The surface this antibody Fv covers on the RNA-binding protein KhpA runs from a lysine-bearing loop, across strands mixing hydrophobic and charged side chains, to the neighbouring helices.

Target: MKSLLEYIVKSLVDNPEKVKIHVCEGKKTTLYEIEIDKEDIGKVIGKDGTTLDAINTLLSVSSVKNNRKSVLEIID

Starting Fv: VH: QVQLQQWGAGLLKPSETLSLTCAVYGGSFSGYIYSWIRQPPGKGLEWIGEIDQSGNTNYNPSLKSRVTMSVDTSKNQFSLKVSSVTAADTAVYFCARGNYYMPLAHVWGKGTTVTVSS VL: QSVLTQPPSASGTPGQRVSISCSGSSSNIGDDSVWWYQQLPGTAPKLLIFEDDGRPSGVPDRFSGSKSGTSASLAISGLRSEDEADYYCAAFDDSSDSVVFGTGTKVTVL

A model of the two together, with the target as the first chain:
């Protein structure tokens, strides 16, 4: 999942070299932190959050497969 | 980074209604749980309640009779009202955002000091 | 009303290990995850530990959490002056259907 998220986010932004995905494991939840350039935040969120919602939908497939919840946060 | 900006009246008289608003910037409003937490001077944190984007609420039982939260999704805002305030309601009030799967707060506003005078 | 009990204070010298206990019940810590928040003076709390032992990025690995039964613990190894803050545990409490916070622990670096 990390590699997929990284590929998607790098495709959306103007500064792909600054993209990092941090994976933080809790007991039942995996926290994915997307570190990107401040100027690129809007490109990952999308109009009315639609792009971010699509990414969250992809993460939900992982939740079914491994019985873990996936949470996404954007950090800068 | 997601930021929460909060505002509202900071000085109240007993029996008035406290009203605070919090707005979400730099991030999505949808898919999150929004909370209010307060901290009296020199004391610990007290959870007031939470609300989702559909307006479903869950309140601290000790405050439930006086608390109302609401959302305005068109403005990416959520609000707190506390009726019939007393000096015991003097505190710094924080808004916060949690995730649906991790509903305890991730991101916090900077706080609004509310003082209830005598 | 339910509250999680923490010691009011803890202290250490730079480089030492400090542990903070968080005591709850079967309706909160016993059934649910524990979260930890750091509050530096004059600031809002910051998430330090989620789901008992998970660390968000930017939180040094010298902060660690654990849980056993109805109690949880936060450990700070390699104590530094910037760790001087208030620390709060938190959990969902099934019996009151609400989030409960710990009483708070002030950590002092000597």
């Amino acid at each position: 999942m990390k590699s997929l998220l990284e590929y998607i986010v790098k495709s959306l932004v103007d500064n792909p070299e600054k993209v990092k995905i941090h994976v933080c494991e809790g007991k039942k939840t995996t926290l994915y932190e997307i570190e990107i350039d401040k100027e690129d935040i809007g490109k990952v969120i999308g109009k009315d959050g639609t792009t971010l919602d699509a990414i969250n939908t992809l993460l939900s497939v992982s939740s079914v497969k491994n019985n873990r919840k996936s949470v996404l946060e954007i950090i800068d | 980074q997601v930021q929460l900006q909060q505002w509202g009246a900071g000085l109240l008289k007993p029996s008035e209604t406290l009203s605070l608003t919090c707005a979400v910037y730099g991030g999505s409003f949808s898919g999150y749980i929004y909370s209010w937490i307060r901290q009296p001077p020199g004391k610990g944190l007290e959870w007031i309640g939470e609300i989702d984007q559909s307006g479903n609420t869950n309140y601290n039982p000790s405050l439930k009779s006086r608390v109302t939260m609401s959302v305005d999704t068109s403005k990416n805002q959520f609000s707190l009202k506390v009726s019939s305030v007393t000096a015991a309601d003097t505190a710094v009030y924080f808004c916060a955002r949690g995730n649906y799967y991790m509903p305890l707060a991730h991101v916090w506003g900077k706080g609004t000091t509310v003082t209830v005078s005598s | 009303q339910s509250v999680l009990t923490q010691p009011p204070s803890a202290s250490g010298t730079p480089g030492q290990r400090v542990s903070i206990s968080c005591s709850g019940s079967s309706s909160n810590i016993g059934d649910d995850s524990v979260w930890w928040y750091q509050q530096l003076p004059g600031t809002a709390p910051k998430l330090l530990i989620f789901e008992d032992d998970g660390r968000p990025s930017g939180v040094p690995d010298r902060f660690s959490g654990s849980k056993s039964g109805t109690s949880a613990s936060l450990a700070i190894s390699g104590l530094r002056s910037e760790d001087e803050a208030d620390y709060y545990c938190a959990a969902f409490d099934d019996s009151s259907d609400s989030v409960v916070f710990g009483t708070g622990t002030k950590v002092t670096v000597l």

All structures and binding effects here come from computation rather than experiment. Antibody residues carry a VH or VL label and are numbered sequentially along each chain; unlabelled residues belong to KhpA. Each variant is built from, and compared with, the best design so far, the incumbent.

The first variant has glutamine in place of VH Tyr101, which rests on Val71 from CDR-H3, and leucine in place of VL Ser33, a CDR-L1 residue without lasting contact. Predicted affinity is much higher, and both replacements carry forward. The glutamine lies against Lys69 and makes a backbone hydrogen bond to it, while the leucine meets Lys27 and Lys28, plausibly covering their aliphatic stems. Either could supply the gain.

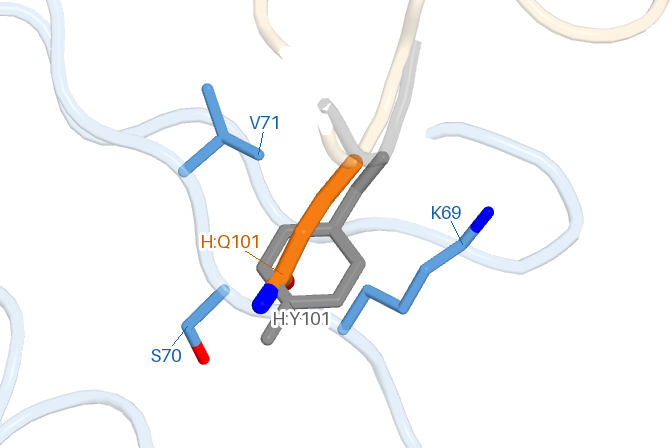
Glutamine (orange) in place of VH Tyr101 (gray), with target Lys69, Ser70 and Val71 (blue). The close-ups each come from a single predicted structure, whose polar contacts are dashed; the text goes by what most predictions agree on, which may be fewer bonds.

Next come glutamate in place of VH Gln101 (on Lys69), threonine in place of VH His106 (on Glu73) and isoleucine in place of VL Leu33 (on Lys27 and Lys28). Computed binding goes down sharply. The glutamate touches Lys69 and Val71 without the backbone bond, and the threonine still meets Glu73. The isoleucine loses both lysines and VL Glu51 loses its backbone-to-backbone bond with Lys27, suggesting a loosened hold on the loop despite a new VL Asp52 salt bridge to Lys27.

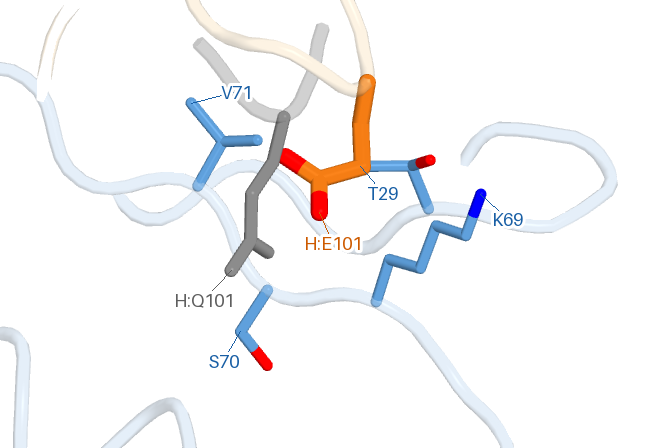
Glutamate in place of VH Gln101, with Thr29, Lys69 and Val71.

Glutamate in place of VL Asp53 lengthens a CDR-L2 side chain that grazes Glu25, Gly26 and Lys27. Predicted affinity is about the same, so the incumbent stays. The glutamate only brushes Lys27, probably too lightly to matter.

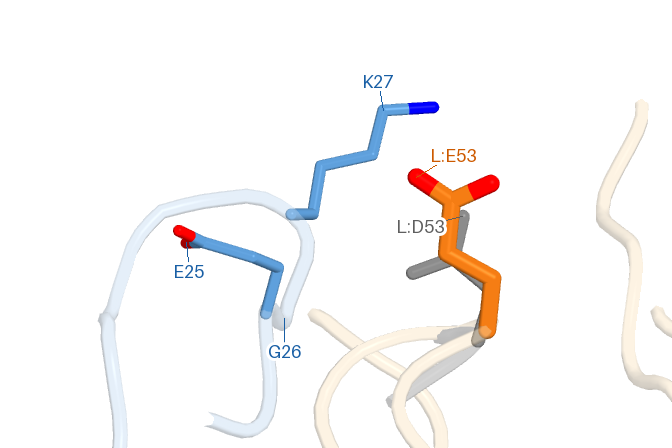
Glutamate in place of VL Asp53, with Glu25, Gly26 and Lys27.

Another variant puts arginine in place of VH Tyr32, which skims Leu52, Leu72 and Glu73, with tyrosine in place of VL Asp52 and serine in place of VL Asp53, both near Lys27. Together they are predicted to destabilize the complex greatly. The arginine bonds to the Leu72 backbone and pairs with Glu73, the tyrosine leans on Lys27, and the serine has no stable partner. Losing the VH Gln101 bond to Lys69, along with negative charge near the lysine loop, may outweigh those additions.

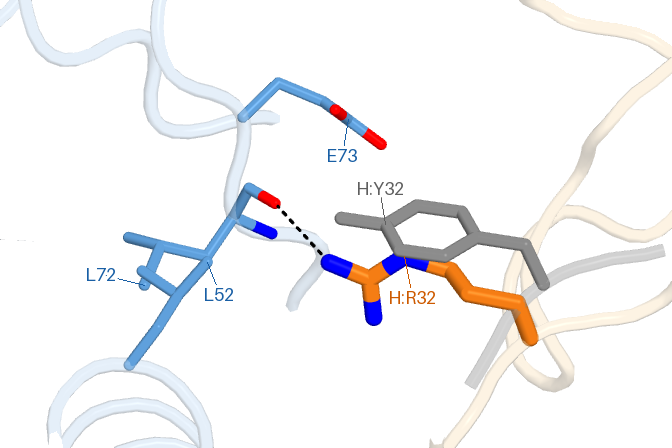
Arginine in place of VH Tyr32, with Leu52, Leu72 and Glu73.

With arginine in place of VH Ser28, a CDR-H1 residue just reaching Ile45, Gly49 and Leu52, computed binding hardly moves. A salt bridge to Asp53 forms, but may only repay the cost of desolvating the charges.

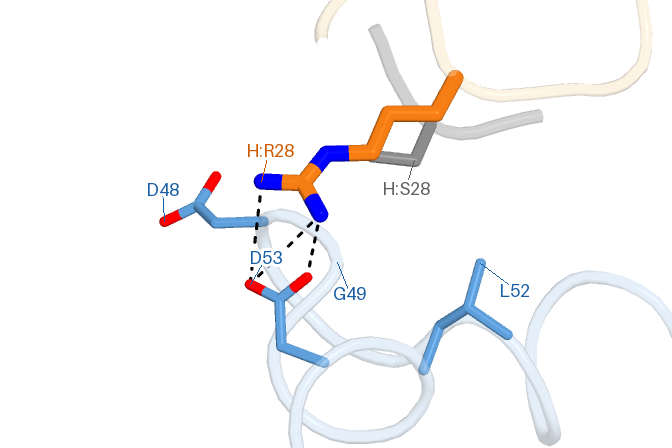
Arginine in place of VH Ser28, with Gly49, Leu52 and Asp53.

Asparagine in place of VL Asp53 removes the charge beside Glu25, Gly26 and Lys27. Predicted affinity holds level. The same faint contacts persist, so this charge alone seems dispensable.

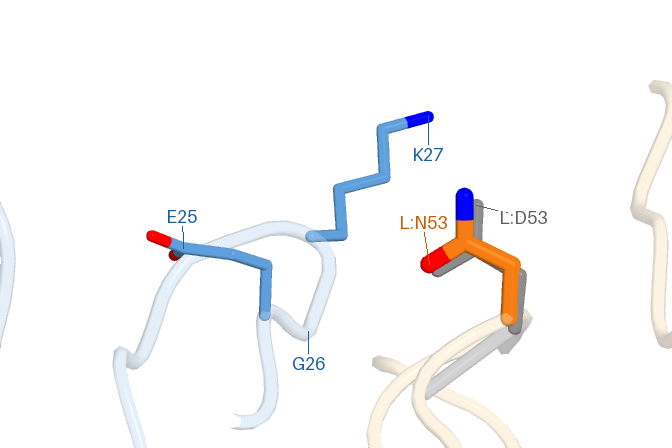
Asparagine in place of VL Asp53, with Glu25, Gly26 and Lys27.

Tryptophan in place of VH Gly27, which grazes Ile45, accompanies threonine in place of VL Phe50, a framework residue covering Cys24, Glu25, Gly26 and Leu31. Computed binding goes far down, and no reliable binding geometry emerges. Threonine may be too small for that patch, or tryptophan too bulky for a glycine site.

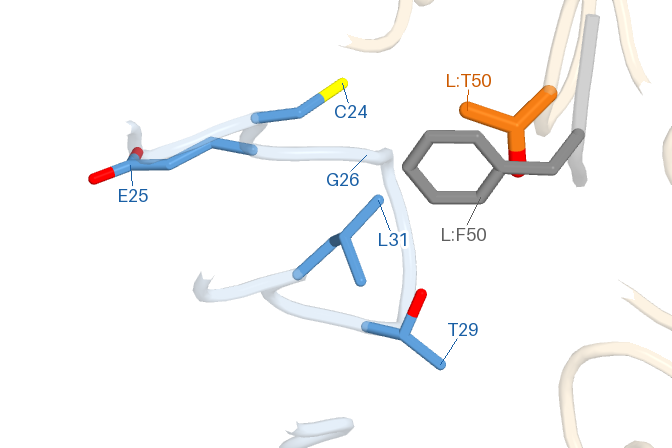
Threonine in place of VL Phe50, with Cys24, Glu25, Gly26 and Leu31.

Tryptophan in place of VL Glu51 changes a CDR-L2 residue that lies along Gly26 through Thr29, hydrogen bonding to the backbone of Lys27, Lys28 and Thr29 and to the Thr29 side chain. Predicted affinity is far lower. The Fv's placement becomes uncertain, plausibly because an indole cannot accept hydrogen bonds as a carboxylate does.

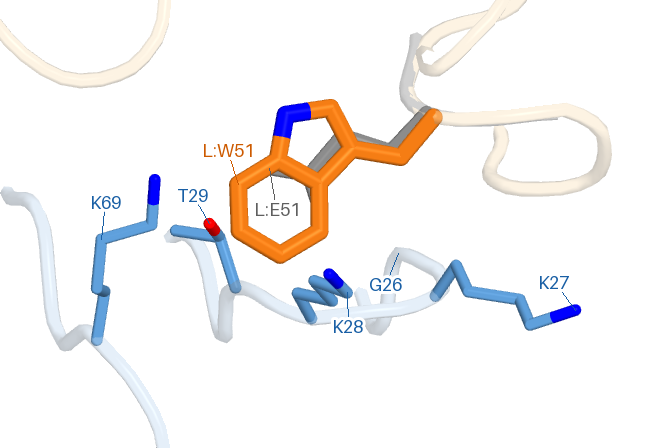
Tryptophan in place of VL Glu51, overlaid on the incumbent's pose, with Gly26 through Thr29.

The following variant combines arginine in place of VH Gly26 (grazing Ile41 and Ile45), phenylalanine in place of VH Tyr32 (grazing Leu52, Leu72 and Glu73) and tyrosine in place of the loop-binding VL Glu51. It is predicted to destabilize the complex severely and yields no trustworthy structure. The missing carboxylate is again a likely cause, though the other replacements may contribute.

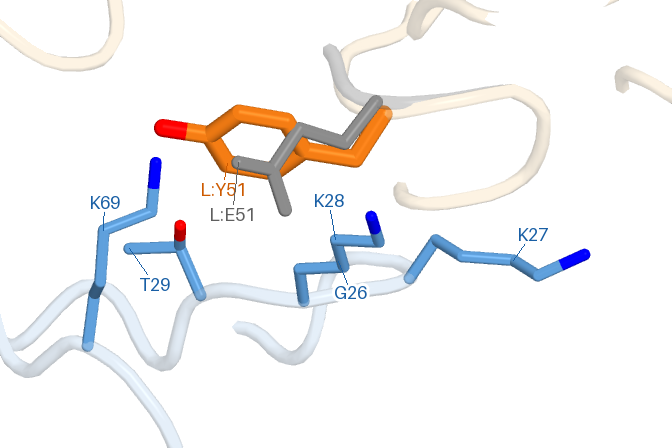
Tyrosine in place of VL Glu51, overlaid on the incumbent's pose, with Gly26 through Thr29.

Across the strands, phenylalanine in place of VH Asn99 (on Val71) joins tyrosine in place of VH His106 (on Glu73) and arginine in place of VL Phe50 (on the Cys24 and Leu31 patch). Computed binding goes down steeply, leaving no dependable contacts to read. A charge on that largely nonpolar patch could be costly, but no replacement is isolated here.

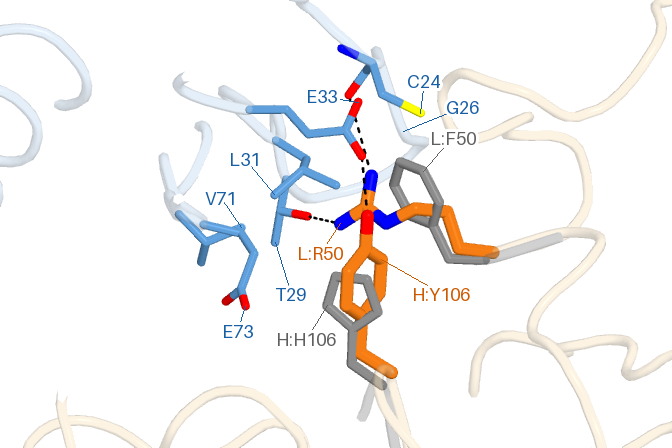
Arginine in place of VL Phe50 and tyrosine in place of VH His106, with Cys24, Leu31 and Glu73.

Threonine in place of VL Glu51 brings a small polar side chain to the hydrogen-bonding site at Lys27 through Thr29. Predicted affinity is much lower, with no convincing docked arrangement. Polarity alone seems insufficient without glutamate's reach and charge.

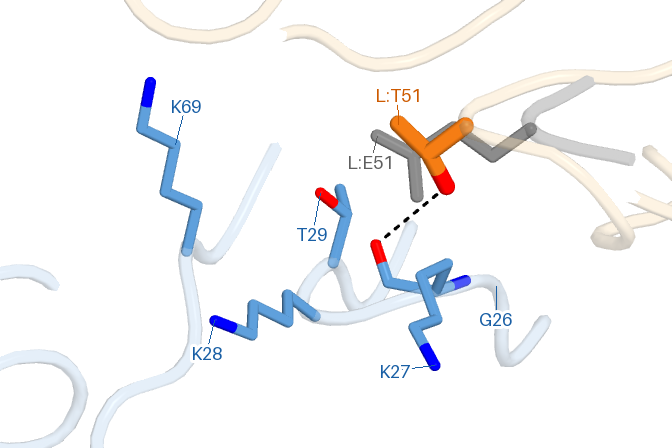
Threonine in place of VL Glu51, with Lys27, Lys28 and Thr29.

Histidine in place of VH Tyr32, which skims Glu73 and nearby leucines, is paired with threonine in place of VH His106, which rests on Glu73. Computed binding is essentially unchanged. Both new residues merely brush Glu73, suggesting that neither original side chain is essential.

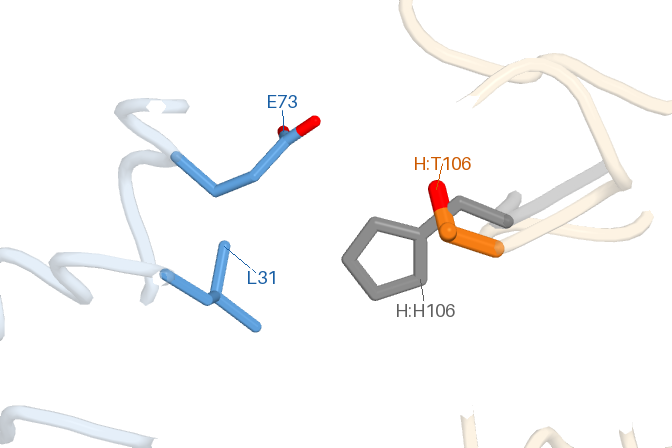
Threonine in place of VH His106, with Leu31 and Glu73.

Methionine in place of VL Phe50, over Cys24 and Leu31, comes with leucine in place of VL Gly54, at the edge of Glu25 and Gly26. The pair is predicted to destabilize the complex strongly, and the binding mode is unresolved. A flexible chain may substitute poorly for a flat ring, or the leucine may crowd the loop.

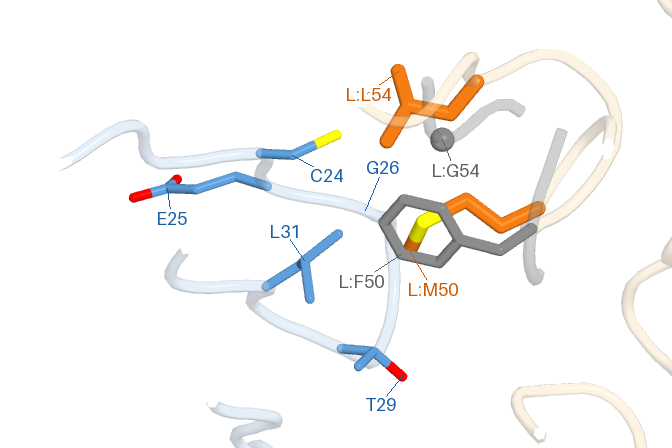
Methionine in place of VL Phe50 and leucine in place of VL Gly54, with Cys24, Glu25, Gly26 and Leu31.

Glutamate in place of VH Gln101 (on Lys69) returns, now with glutamate in place of VL Asp53 (near Glu25 through Lys27). Predicted affinity barely shifts. VH Glu101 touches Lys69 and Val71, and VL Glu53 grazes Lys27. Since VH Glu101 and VH Thr106 both appear tolerated, suspicion for the second variant's loss falls on VL Ile33.

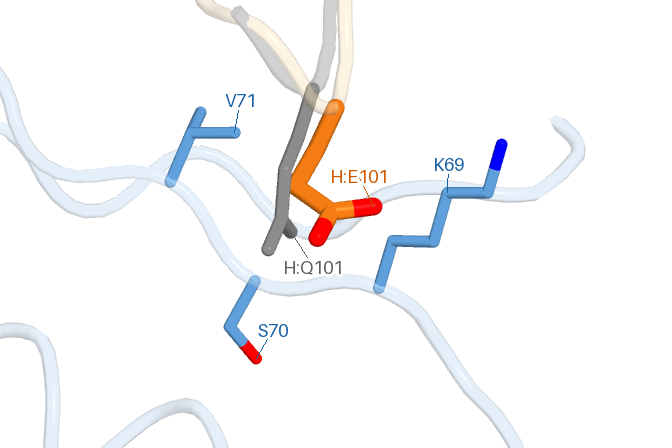
Glutamate in place of VH Gln101, with Lys69, Ser70 and Val71.

Tyrosine in place of VH Arg97, the salt-bridge partner of Glu73, is combined with isoleucine in place of VL Leu33, on Lys27 and Lys28. Computed binding goes down heavily. Neither newcomer keeps a steady contact, and the backbone bonds from VH Gln101 to Lys69 and VL Glu51 to Lys27 disappear. New hydrogen bonds from VH Ser28 to Asp53 and VH His106 to Glu73 apparently cannot compensate.

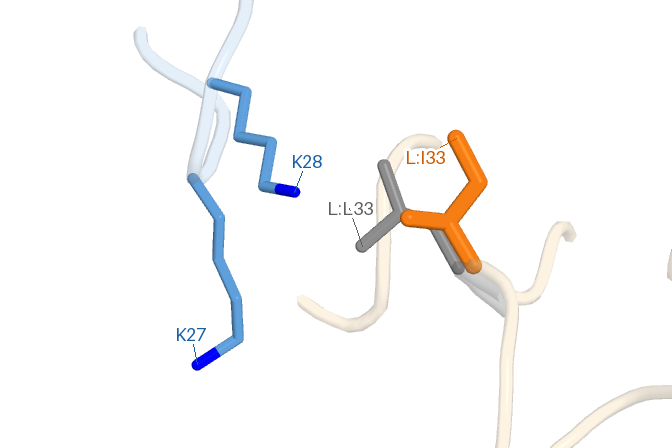
Isoleucine in place of VL Leu33, with Lys27 and Lys28.

Phenylalanine in place of VH Asn99, which sits on Val71, now appears alone. It is predicted to stabilize the complex, and this variant becomes the incumbent. The ring spans Leu31, Val71 and Leu72, probably burying hydrophobic surface that the small amide leaves open. VH Ser28 and VH Ser30 gain hydrogen bonds to Asp53 and VH Gln101 reaches Val71, while VH His106 leaves Glu73. The earlier loss involving this phenylalanine therefore likely reflects its companions.

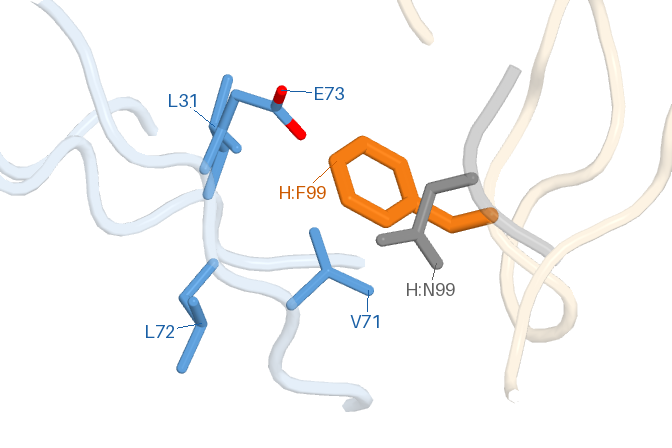
Phenylalanine in place of VH Asn99, with Leu31, Val71 and Leu72.

Glycine in place of VL Arg55 removes a CDR-L2 side chain at a position that scarcely meets Cys24. Predicted affinity is lower. That faint contact remains, while VH His106 loses packing against Leu31. The local contacts offer no explanation, though glycine might loosen the CDR.

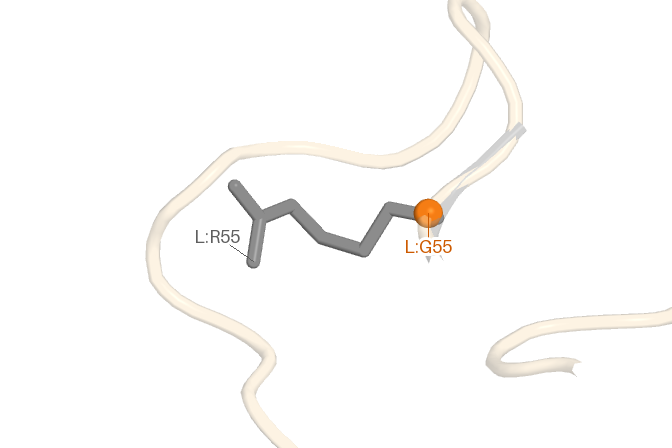
Glycine in place of VL Arg55, with no target residue close enough to draw.

Threonine in place of VH Met102 (on Thr29) arrives with leucine in place of VL Ile29 (no lasting contact) and glutamate in place of VL Asp53 (salt-bridged to Lys27 in this incumbent). Computed binding goes up, and all three are kept. The threonine hydrogen bonds to Lys69, the leucine stays off the target, and the glutamate only grazes Glu25 and Lys27. Elsewhere, VH Tyr32 and VH Tyr100 engage Asn56 and VH Ser28 meets Leu52, while VH Ser30 loses its Asp53 bond, VH Phe99 leaves Leu72 and VH Gln101 stops packing against Lys69. The new hydroxyl bond and a resettled VH may explain the gain, but credit cannot be divided.

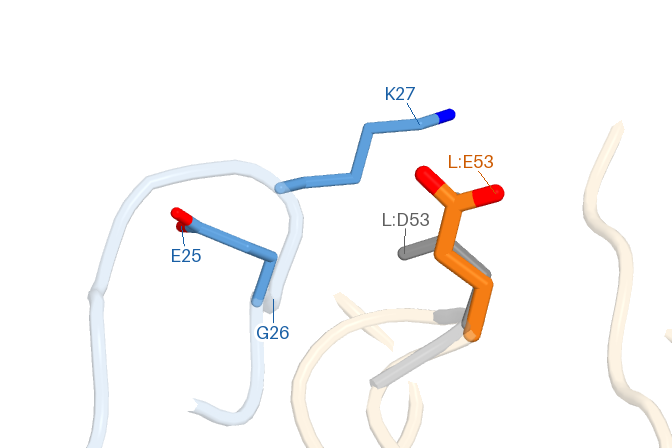
Glutamate in place of VL Asp53, with Glu25, Gly26 and Lys27.

That variant is the best overall, with predicted affinity far higher than at the start and a confidently modelled interface. It carries VH Phe99, VH Gln101, VH Thr102, VL Leu29, VL Leu33 and VL Glu53.

Final Fv: VH: QVQLQQWGAGLLKPSETLSLTCAVYGGSFSGYIYSWIRQPPGKGLEWIGEIDQSGNTNYNPSLKSRVTMSVDTSKNQFSLKVSSVTAADTAVYFCARGFYQTPLAHVWGKGTTVTVSS VL: QSVLTQPPSASGTPGQRVSISCSGSSSNLGDDLVWWYQQLPGTAPKLLIFEDEGRPSGVPDRFSGSKSGTSASLAISGLRSEDEADYYCAAFDDSSDSVVFGTGTKVTVL

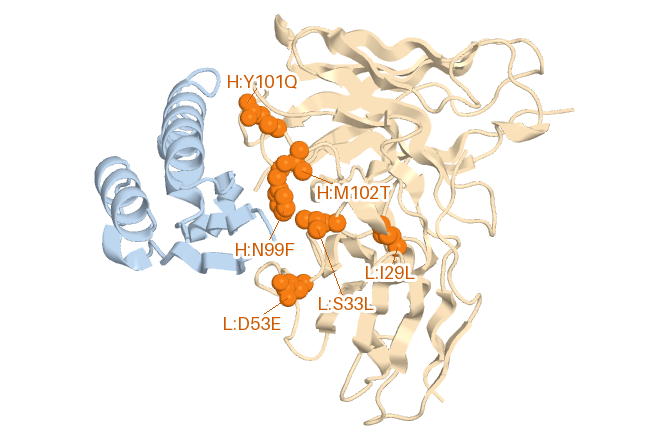
The final complex, with KhpA pale blue, the Fv pale orange and the changed side chains as orange spheres.

At the target's lysine loop, the predictions favor a carboxylate at VL 51 to bond with the backbone, an aromatic ring at VL 50 over Cys24 and Leu31, and leucine at VL 33 against Lys27 and Lys28. On the strands, they favor a hydrophobic ring at VH 99 over Leu31 and Val71, arginine at VH 97 opposite Glu73, and polar residues at VH 101 and VH 102 in a CDR-H3 that hydrogen bonds to Lys69. Of these, only VL 51 and VH 99 are tested singly; the rest are inferred from combinations.

The same predictions argue against replacing VL Glu51 or VL Phe50, against beta-branched isoleucine at VL 33 and against glycine at VL 55. VH 28 and VL 53 tolerate the single replacements tried, but an extra salt bridge at the rim brings no clear computed benefit.